# Editing a nanobody against a carboxymuconolactone decarboxylase family protein

The binder covers a mostly helical surface of this bacterial protein, where aromatic and aliphatic side chains lie among polar groups and short stretches of loop.

Target sequence: MKAIEKRPINKIDQVDHAITKELTMEEKIDDVVRKTAKERMTESRVANLQDLMNFFDPELAADIGNFVLGKLYSRSVIPWKTRQLCAVAALSVLYRPEQLRGHITYALQAGVTKEEIGEAIVQMAIYGGFPAAIEALKVAKQVIEDYQNTGG

Starting nanobody: QVQLVESGGGVVQAGGSLRLSCAASGSGVVFIIMAWYRQAPGNVRRLVAAIGDAFGFYNYEDSVRGRFTISRDNAENTVSLQMNSLKPEDTAIYYCNVLFASRDGDDEGESWGQGTQVTVSS

Predicted starting complex, target first:
């Protein structure tokens, strides 16, 4: 069955996008943590580039957010699941285990299968060598097992 | 098919606060970007704020920066907009918007809420 609806992002709306700075989360931390306690397994993540740059330069952090959401993630040239697999493949070659762990979790949430993740990583052994692929597969196995044990 | 249920609009005096909420539901989809747009009478619909997936990238219109906070509850697929220090020029119909992808295929789509009125009186 095909998806119900596909629509391009309105370019006029994107032209009117404003650059903003990081809003405070401390005032809401207690409520958010309690409300999502059952999702703690999905909160194992590292700070993204926008979070880190917001400490150094909030305007540049806002530009980063606009680029990622407004210019990159809003595009449909490749499917969302394919974007996740590209990230997993790249991080396995670069051997960035903290980032890899987070992106494998996100790929699983997007519907990427255990088999697809394994295939993407093992294919990268051609480019990054068997030791990098082995370490990436160990990370993936742990993340997948944790995901299955929490029901997703 | 994706359904959006918006709530939280209303009438407030300038300087006041409102919180908009939008719950998204749909079988077999993941929500890539959740956003709020607004439209004043006679004007085009414009982005107010957007927030991404679990990694939480975000974007705001300049005029709401520092006053509005977008947040997302991925377990409930709910996006909220906390609007503080409201001004009369914030008066508009606010629309929830989602970009979503099929978990079982390559299809992606966009859906809009019906809109909720926010009126800020002097």
């Amino acid at each position: 069955m095909k998806a119900i609806e596909k629509r391009p992002i309105n370019k006029i709306d994107q032209v009117d996008h404003a650059i903003t700075k990081e809003l405070t989360m401390e005032e809401k931390i207690d409520d958010v943590v309690r409300k999502t306690a059952k999702e703690r397994m999905t909160e194992s993540r590292v700070a993204n580039l926008q979070d880190l740059m917001n400490f150094f330069d909030p305007e540049l952090a806002a530009d980063i957010g606009n680029f990622v959401l407004g210019k990159l993630y809003s595009r449909s040239v490749i499917p969302w699941k394919t974007r996740q697999l590209c990230a997993v493949a790249a991080l396995s070659v670069l051997y960035r285990p903290e980032q890899l762990r987070g992106h494998i979790t996100y790929a699983l949430q997007a519907g990427v299968t255990k088999e697809e993740i394994g295939e993407a990583i093992v294919q990268m052994a051609i480019y990054g060598g068997f030791p990098a692929a082995i370490e990436a597969l160990k990370v993936a196995k742990q993340v997948i097992e944790d995901y299955q044990n929490t029901g997703g | 098919q994706v359904q959006l249920v918006e709530s939280g609009g209303g009438v407030v005096q300038a300087g006041g606060s409102l919180r908009l909420s939008c719950a998204a539901s749909g079988s077999g989809v993941v929500f890539i970007i959740m956003a709020w747009y607004r439209q004043a009478p006679g004007n085009v619909r414009r982005l107010v704020a957007a927030i991404g997936d679990a990694f939480g990238f975000y974007n705001y219109e300049d005029s709401v920066r520092g006053r509005f906070t977008i947040s997302r509850d991925n377990a409930e697929n709910t996006v909220s907009l906390q609007m503080n220090s409201l001004k009369p020029e914030d008066t508009a119909i606010y629309y929830c918007n989602v970009l979503f992808a099929s978990r079982d295929g390559d299809d992606e789509g966009e859906s809009w809420g019906q809109g909720t009125q926010v009126t800020v009186s002097s």

Residues are numbered sequentially along each chain, without an antibody numbering scheme, and every edit is in the nanobody. All structures and binding effects here come from computation rather than experiment.

## Mutant 1

Problem: What happens with tyrosine in place of Phe57 and phenylalanine in place of Tyr58, both in CDR2, plus glutamine in place of Phe100 in CDR3?

Solution: Computed binding goes down sharply. Originally, Phe57 lies against a largely hydrophobic patch including the target's Ile64, Val68 and Leu69, Tyr58 holds target Gln50, and Phe100 has no stable contact. Burying a hydroxyl at 57 could be costly, but the mutant cannot be placed reliably, so the cause is uncertain.

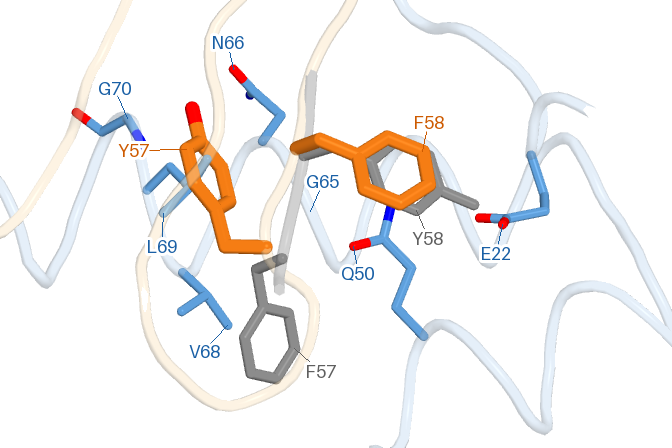
Tyr57 and Phe58 are overlaid on the earlier pose near target Gln50, Val68 and Leu69, with old side chains gray, new ones orange and target residues blue. In every panel, a dashed line is a polar contact in that particular model; only those that persist from model to model count as bonds in the text.

## Mutant 2

Problem: How does the starting design fare with valine in place of Ile32 in CDR1 and proline in place of Asp107 in CDR3?

Solution: It comes out behind in the prediction. The smaller valine still meets target Trp80, and neither residue at 107 has a lasting contact. The nanobody shifts, gaining a hydrogen bond to target Asp51 but losing contacts with Pro79, Lys81 and Ala110. Proline may restrict the loop's shape.

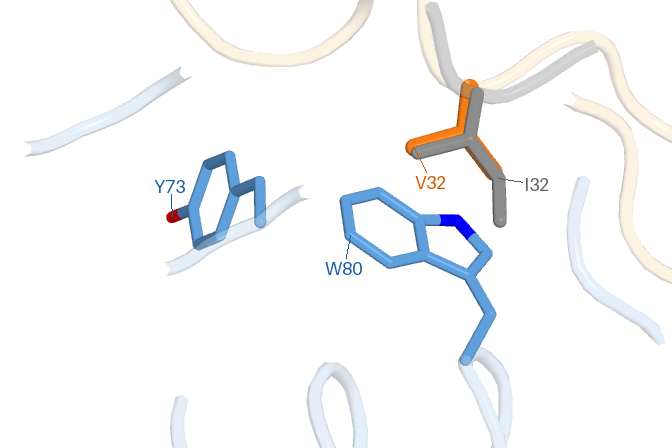
Valine in place of Ile32 is shown with target Tyr73 and Trp80.

## Mutant 3

Problem: What follows from tryptophan in place of Gly56 in CDR2 and glutamate in place of Asp107?

Solution: The pair is expected to reduce affinity greatly. Gly56 only grazes target Asn48, and Asp107 has no steady partner. A bulky indole may not fit where glycine does, though no dependable pose emerges to support that inference.

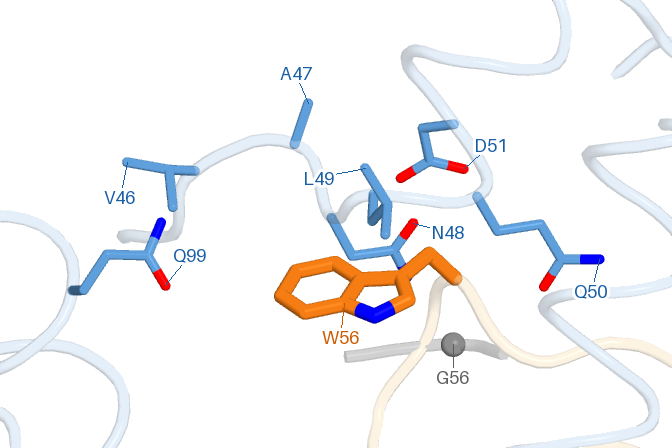
Trp56 is overlaid on the earlier pose beside target Asn48, Leu49 and Gln50.

## Mutant 4

Problem: How do proline in place of Gly52 in CDR2 and tryptophan in place of Asp104 in CDR3 affect binding?

Solution: This mutant comes out far behind in the prediction. The original residues merely brush target Leu69 and Lys81, respectively. Proline constrains the backbone, and tryptophan trades a charge for bulk, but without a trustworthy pose neither can be blamed.

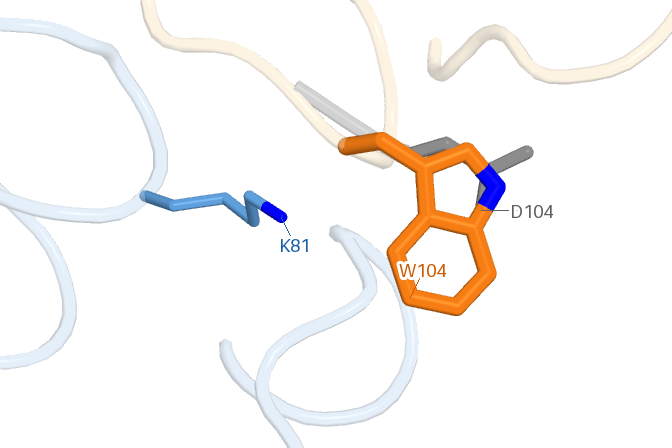
Trp104 is overlaid on the earlier pose near target Lys81.

## Mutant 5

Problem: What is the effect of tyrosine in place of Ile32 and, in CDR3, lysine in place of Leu99?

Solution: Computed binding goes up, and both edits are carried forward. Tyrosine offers target Trp80 an aromatic partner, while the longer lysine rests on target Ser74, which leucine hardly reaches. The nanobody moves, adding contacts with target Ala62 and Pro79, although Phe57 leaves target Ile64 and Leu69. Either edit could supply the gain.

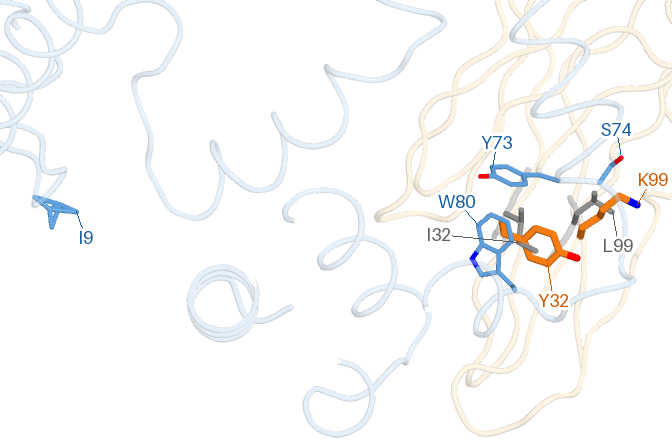
Tyr32 and Lys99 appear with target Tyr73, Ser74 and Trp80.

## Mutant 6

Problem: How does the best design so far respond to three CDR2 edits: valine in place of Ala54, methionine in place of Phe55 and threonine in place of Tyr58?

Solution: Computed binding stays about level, and the edits are not kept. Val54 picks up target Tyr73 and Trp80 as residue 55 gives them up, suggesting compensation between hydrophobic neighbours. Thr58 keeps the backbone hydrogen bond to target Gln50 but loses tyrosine's packing there and its bond to target Asn54.

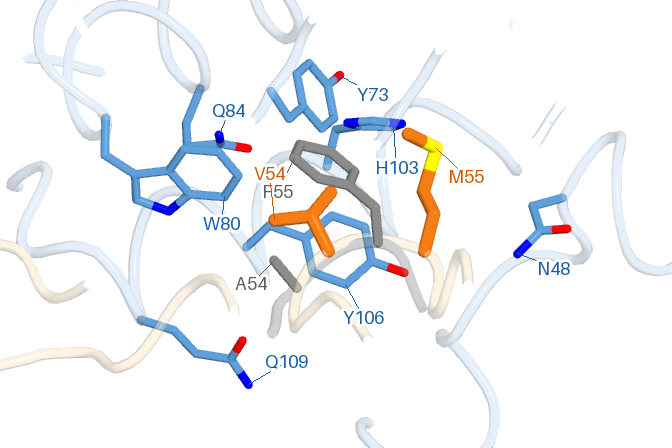
Val54 and Met55 are drawn among target Tyr73, Trp80, His103 and Tyr106.

## Mutant 7

Problem: What happens with threonine in place of Phe55 and asparagine in place of Lys99?

Solution: These edits are expected to reduce affinity. Phe55 nestles among the target's Tyr73, Trp80, Gln84, His103 and Tyr106; of these, threonine keeps only Tyr106. Asn99 leaves target Ser74, and the pose changes. Both shorter side chains probably leave useful surface uncovered.

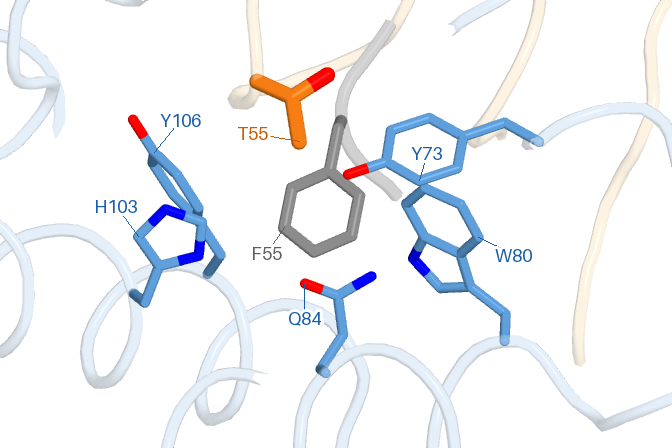
Threonine in place of Phe55 is shown with target Trp80, His103 and Tyr106.

## Mutant 8

Problem: What do valine in place of Tyr32 and histidine in place of Arg103, in CDR3, do together?

Solution: The mutant comes out behind in the prediction. Histidine preserves arginine's hydrogen bonds to target Lys81 and Gln109, and valine still touches target Trp80. The nanobody repositions, gaining contact around target Ala110 while leaving Ser74 and Ala62. Valine may be too small to brace it, though that edit is never tested alone.

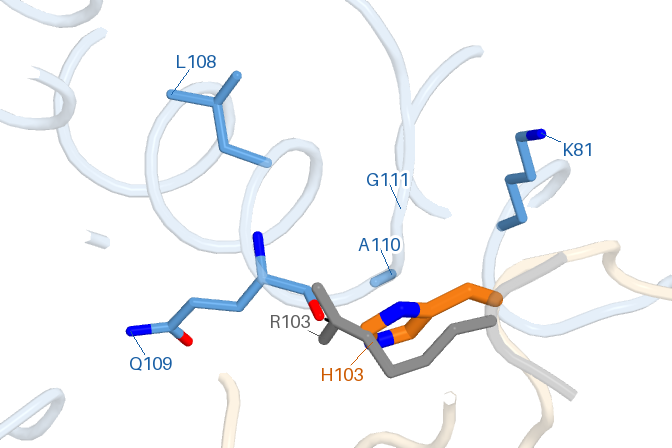
Histidine in place of Arg103 appears with target Lys81, Gln109 and Ala110.

## Mutant 9

Problem: How does binding respond to tyrosine in place of Gly52 and asparagine in place of Tyr58?

Solution: Computed binding goes down. Tyr52 adds packing against target Leu69 and Tyr73. Asn58 hydrogen-bonds to target Gln50 but lacks the ring's packing and its bond to target Asn54, while Lys99 leaves target Ser74. These losses, or strain from replacing glycine, may outweigh the added contacts.

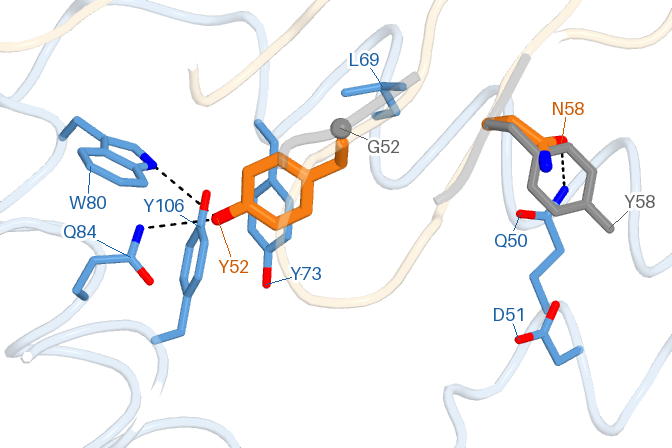
Tyr52 and Asn58 are shown with target Gln50, Leu69 and Tyr73.

## Mutant 10

Problem: What results from isoleucine in place of Tyr32, valine in place of Ala54 and, in CDR3, aspartate in place of Glu108?

Solution: The prediction is roughly a tie, so the best design so far stands. Ile32 retains target Trp80, and Val54 reaches it too but loses a backbone hydrogen bond to target Tyr106. Asp108, like glutamate, touches target Pro79 and bonds to the Trp80 backbone. Similar chemistry seems to preserve the interface.

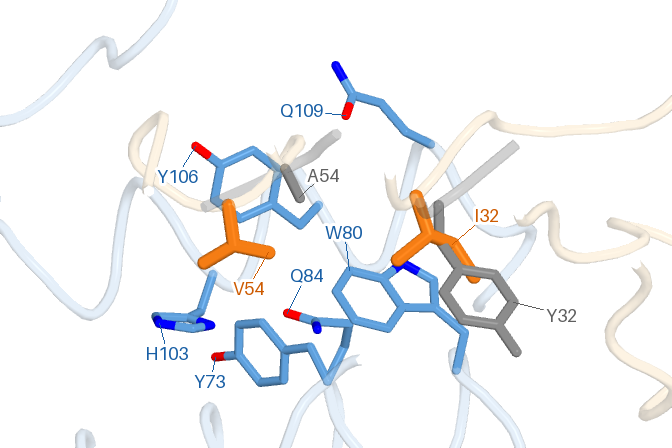
Ile32 and Val54 are drawn with target Tyr73, Trp80 and Tyr106.

## Mutant 11

Problem: How does the design fare with tyrosine in place of Ile33 in CDR1, plus histidine in place of Tyr58 and serine in place of Asn59 in CDR2?

Solution: The combination is expected to reduce affinity. Tyr33 keeps target Leu69 but loses Ser74, perhaps because a rigid ring fits less well than isoleucine. His58 holds target Gln50 without bonding to Asn54. A new hydrogen bond from Ser59 to target Asn66 apparently cannot compensate.

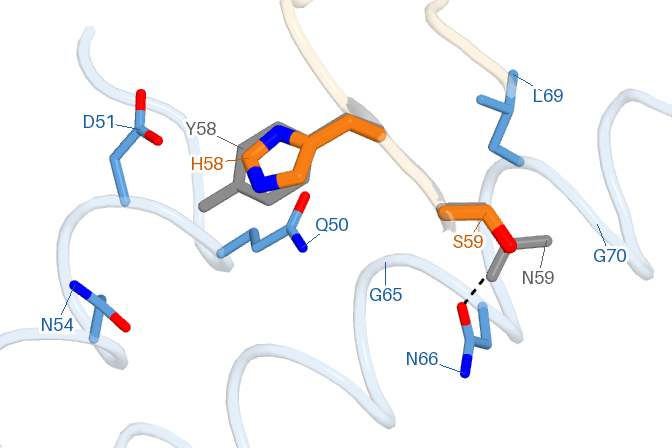
His58 and Ser59 appear with target Gln50, Asn54 and Asn66.

## Mutant 12

Problem: What happens with tryptophan in place of Phe57 and aspartate in place of Glu108?

Solution: This pair is expected to enhance affinity and joins the best design so far. The broader indole keeps phenylalanine's partners and adds target Ile64, Leu69 and Tyr73, plausibly burying more hydrophobic surface. Asp108 preserves glutamate's contacts. Packing on target Pro79, Trp80 and Ala110 also grows elsewhere, so tryptophan cannot take sole credit.

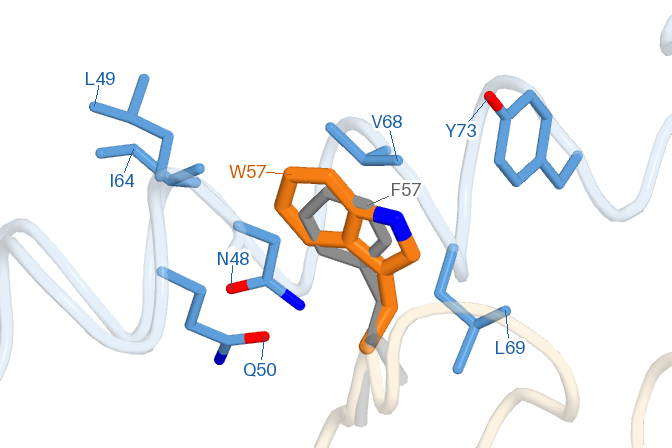
Tryptophan in place of Phe57 is shown with target Ile64, Val68, Leu69 and Tyr73.

## Mutant 13

Problem: What follows from glutamine in place of Asp53 in CDR2, with arginine in place of Ser102 and serine in place of Gly105 in CDR3?

Solution: The mutant comes out ahead in the prediction, and all three edits stay. Asp53 has no persistent contact by this stage, whereas the longer, neutral glutamine lies against target Tyr106 and hydrogen-bonds to Gln109. Arg102 and Ser105 turn glancing contacts with target Lys81 into hydrogen bonds from their backbones. Together, these may outweigh Trp57 leaving target Asn48 and Leu69.

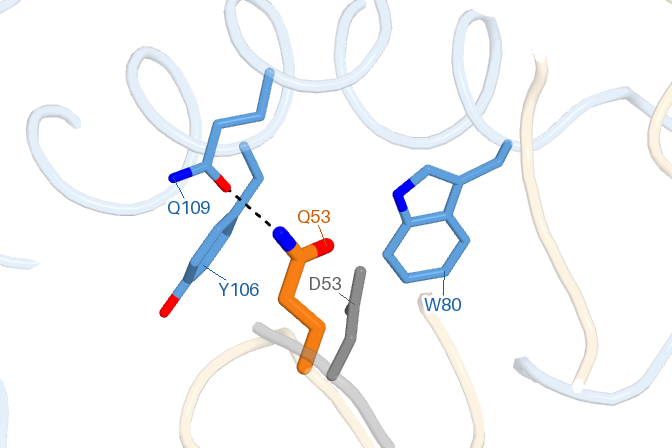
Glutamine in place of Asp53 appears with target Trp80, Tyr106 and Gln109.

## Mutant 14

Problem: What is the effect of isoleucine in place of Tyr32 and glycine in place of Asp104?

Solution: Computed binding goes down. Ile32 still meets target Trp80, and Gly104 gains a main-chain hydrogen bond with target Ala110. However, the binder shifts, breaking Gly56's bond to target Asn48 and Trp57's contact with target Leu49. Since mutant 10 tolerates isoleucine, glycine's flexibility or the changed context may matter.

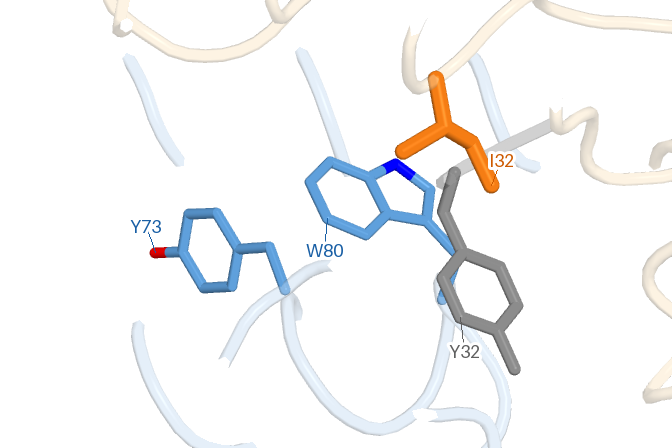
Isoleucine in place of Tyr32 is drawn with target Tyr73 and Trp80.

## Mutant 15

Problem: How does the design respond to tyrosine in place of Ile33, proline in place of Asn59 and arginine in place of Ser105?

Solution: It comes out far behind in the prediction. Tyr33 loses target Tyr73 and Ser74, while Arg105 keeps the backbone bond to target Lys81. Pro59 adds packing on target Gly65 and Leu69, but the pose moves and nearby hydrogen bonds to target Asn48 and Asn54 break. Proline may distort CDR2, compounding a poor fit at 33.

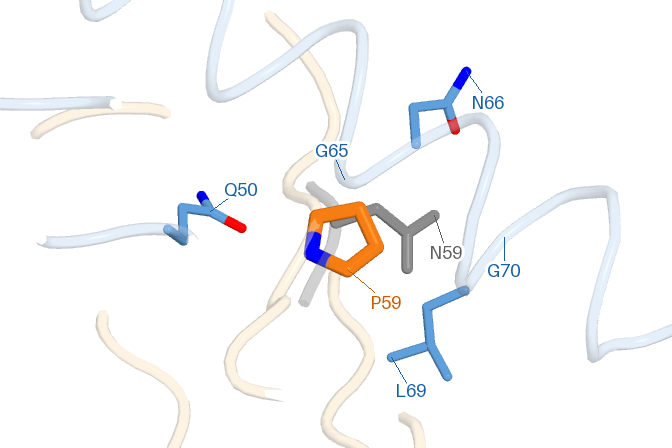
Proline in place of Asn59 is shown with target Gly65, Asn66 and Leu69.

## The resulting design

Mutant 13 is the best overall, combining the edits of mutants 5, 12 and 13. It comes out far ahead of the start in the prediction, with a confidently modelled interface.

Final nanobody: QVQLVESGGGVVQAGGSLRLSCAASGSGVVFYIMAWYRQAPGNVRRLVAAIGQAFGWYNYEDSVRGRFTISRDNAENTVSLQMNSLKPEDTAIYYCNVKFARRDSDDDGESWGQGTQVTVSS

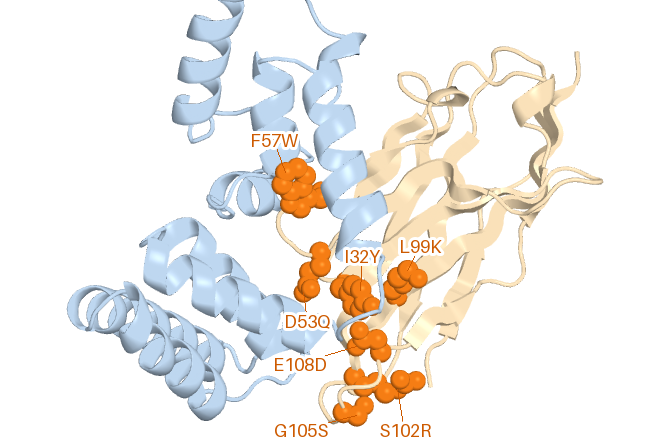
The whole final complex shows the target in pale blue, the binder in pale orange and side chains that differ from the start as orange spheres.

## What this target wants

The predictions favor large hydrophobic side chains in CDR2: phenylalanine at 55 against target His103 and Tyr106, and tryptophan at 57 against target Ile64 and Val68. In CDR1, they favor tyrosine or sometimes isoleucine at 32 beside target Trp80, and isoleucine at 33 over target Leu69, Tyr73 and Ser74.

Around this core, the favored binder offers polar groups with enough reach: Gln53 to target Gln109, Tyr58 to target Asp51 and Asn54, and Lys99 to target Ser74. CDR3 holds target Lys81 through the backbones of residues 102, 103 and 105 and a salt bridge from Asp106, while an acidic side chain at 108 bonds to the target's Trp80 backbone.

The predictions disfavor mutants carrying loop prolines, bulky replacements for Gly52 or Gly56, valine at 32, tyrosine at 33 or threonine at 55. Because edits always come in groups, these preferences are inferences about individual positions.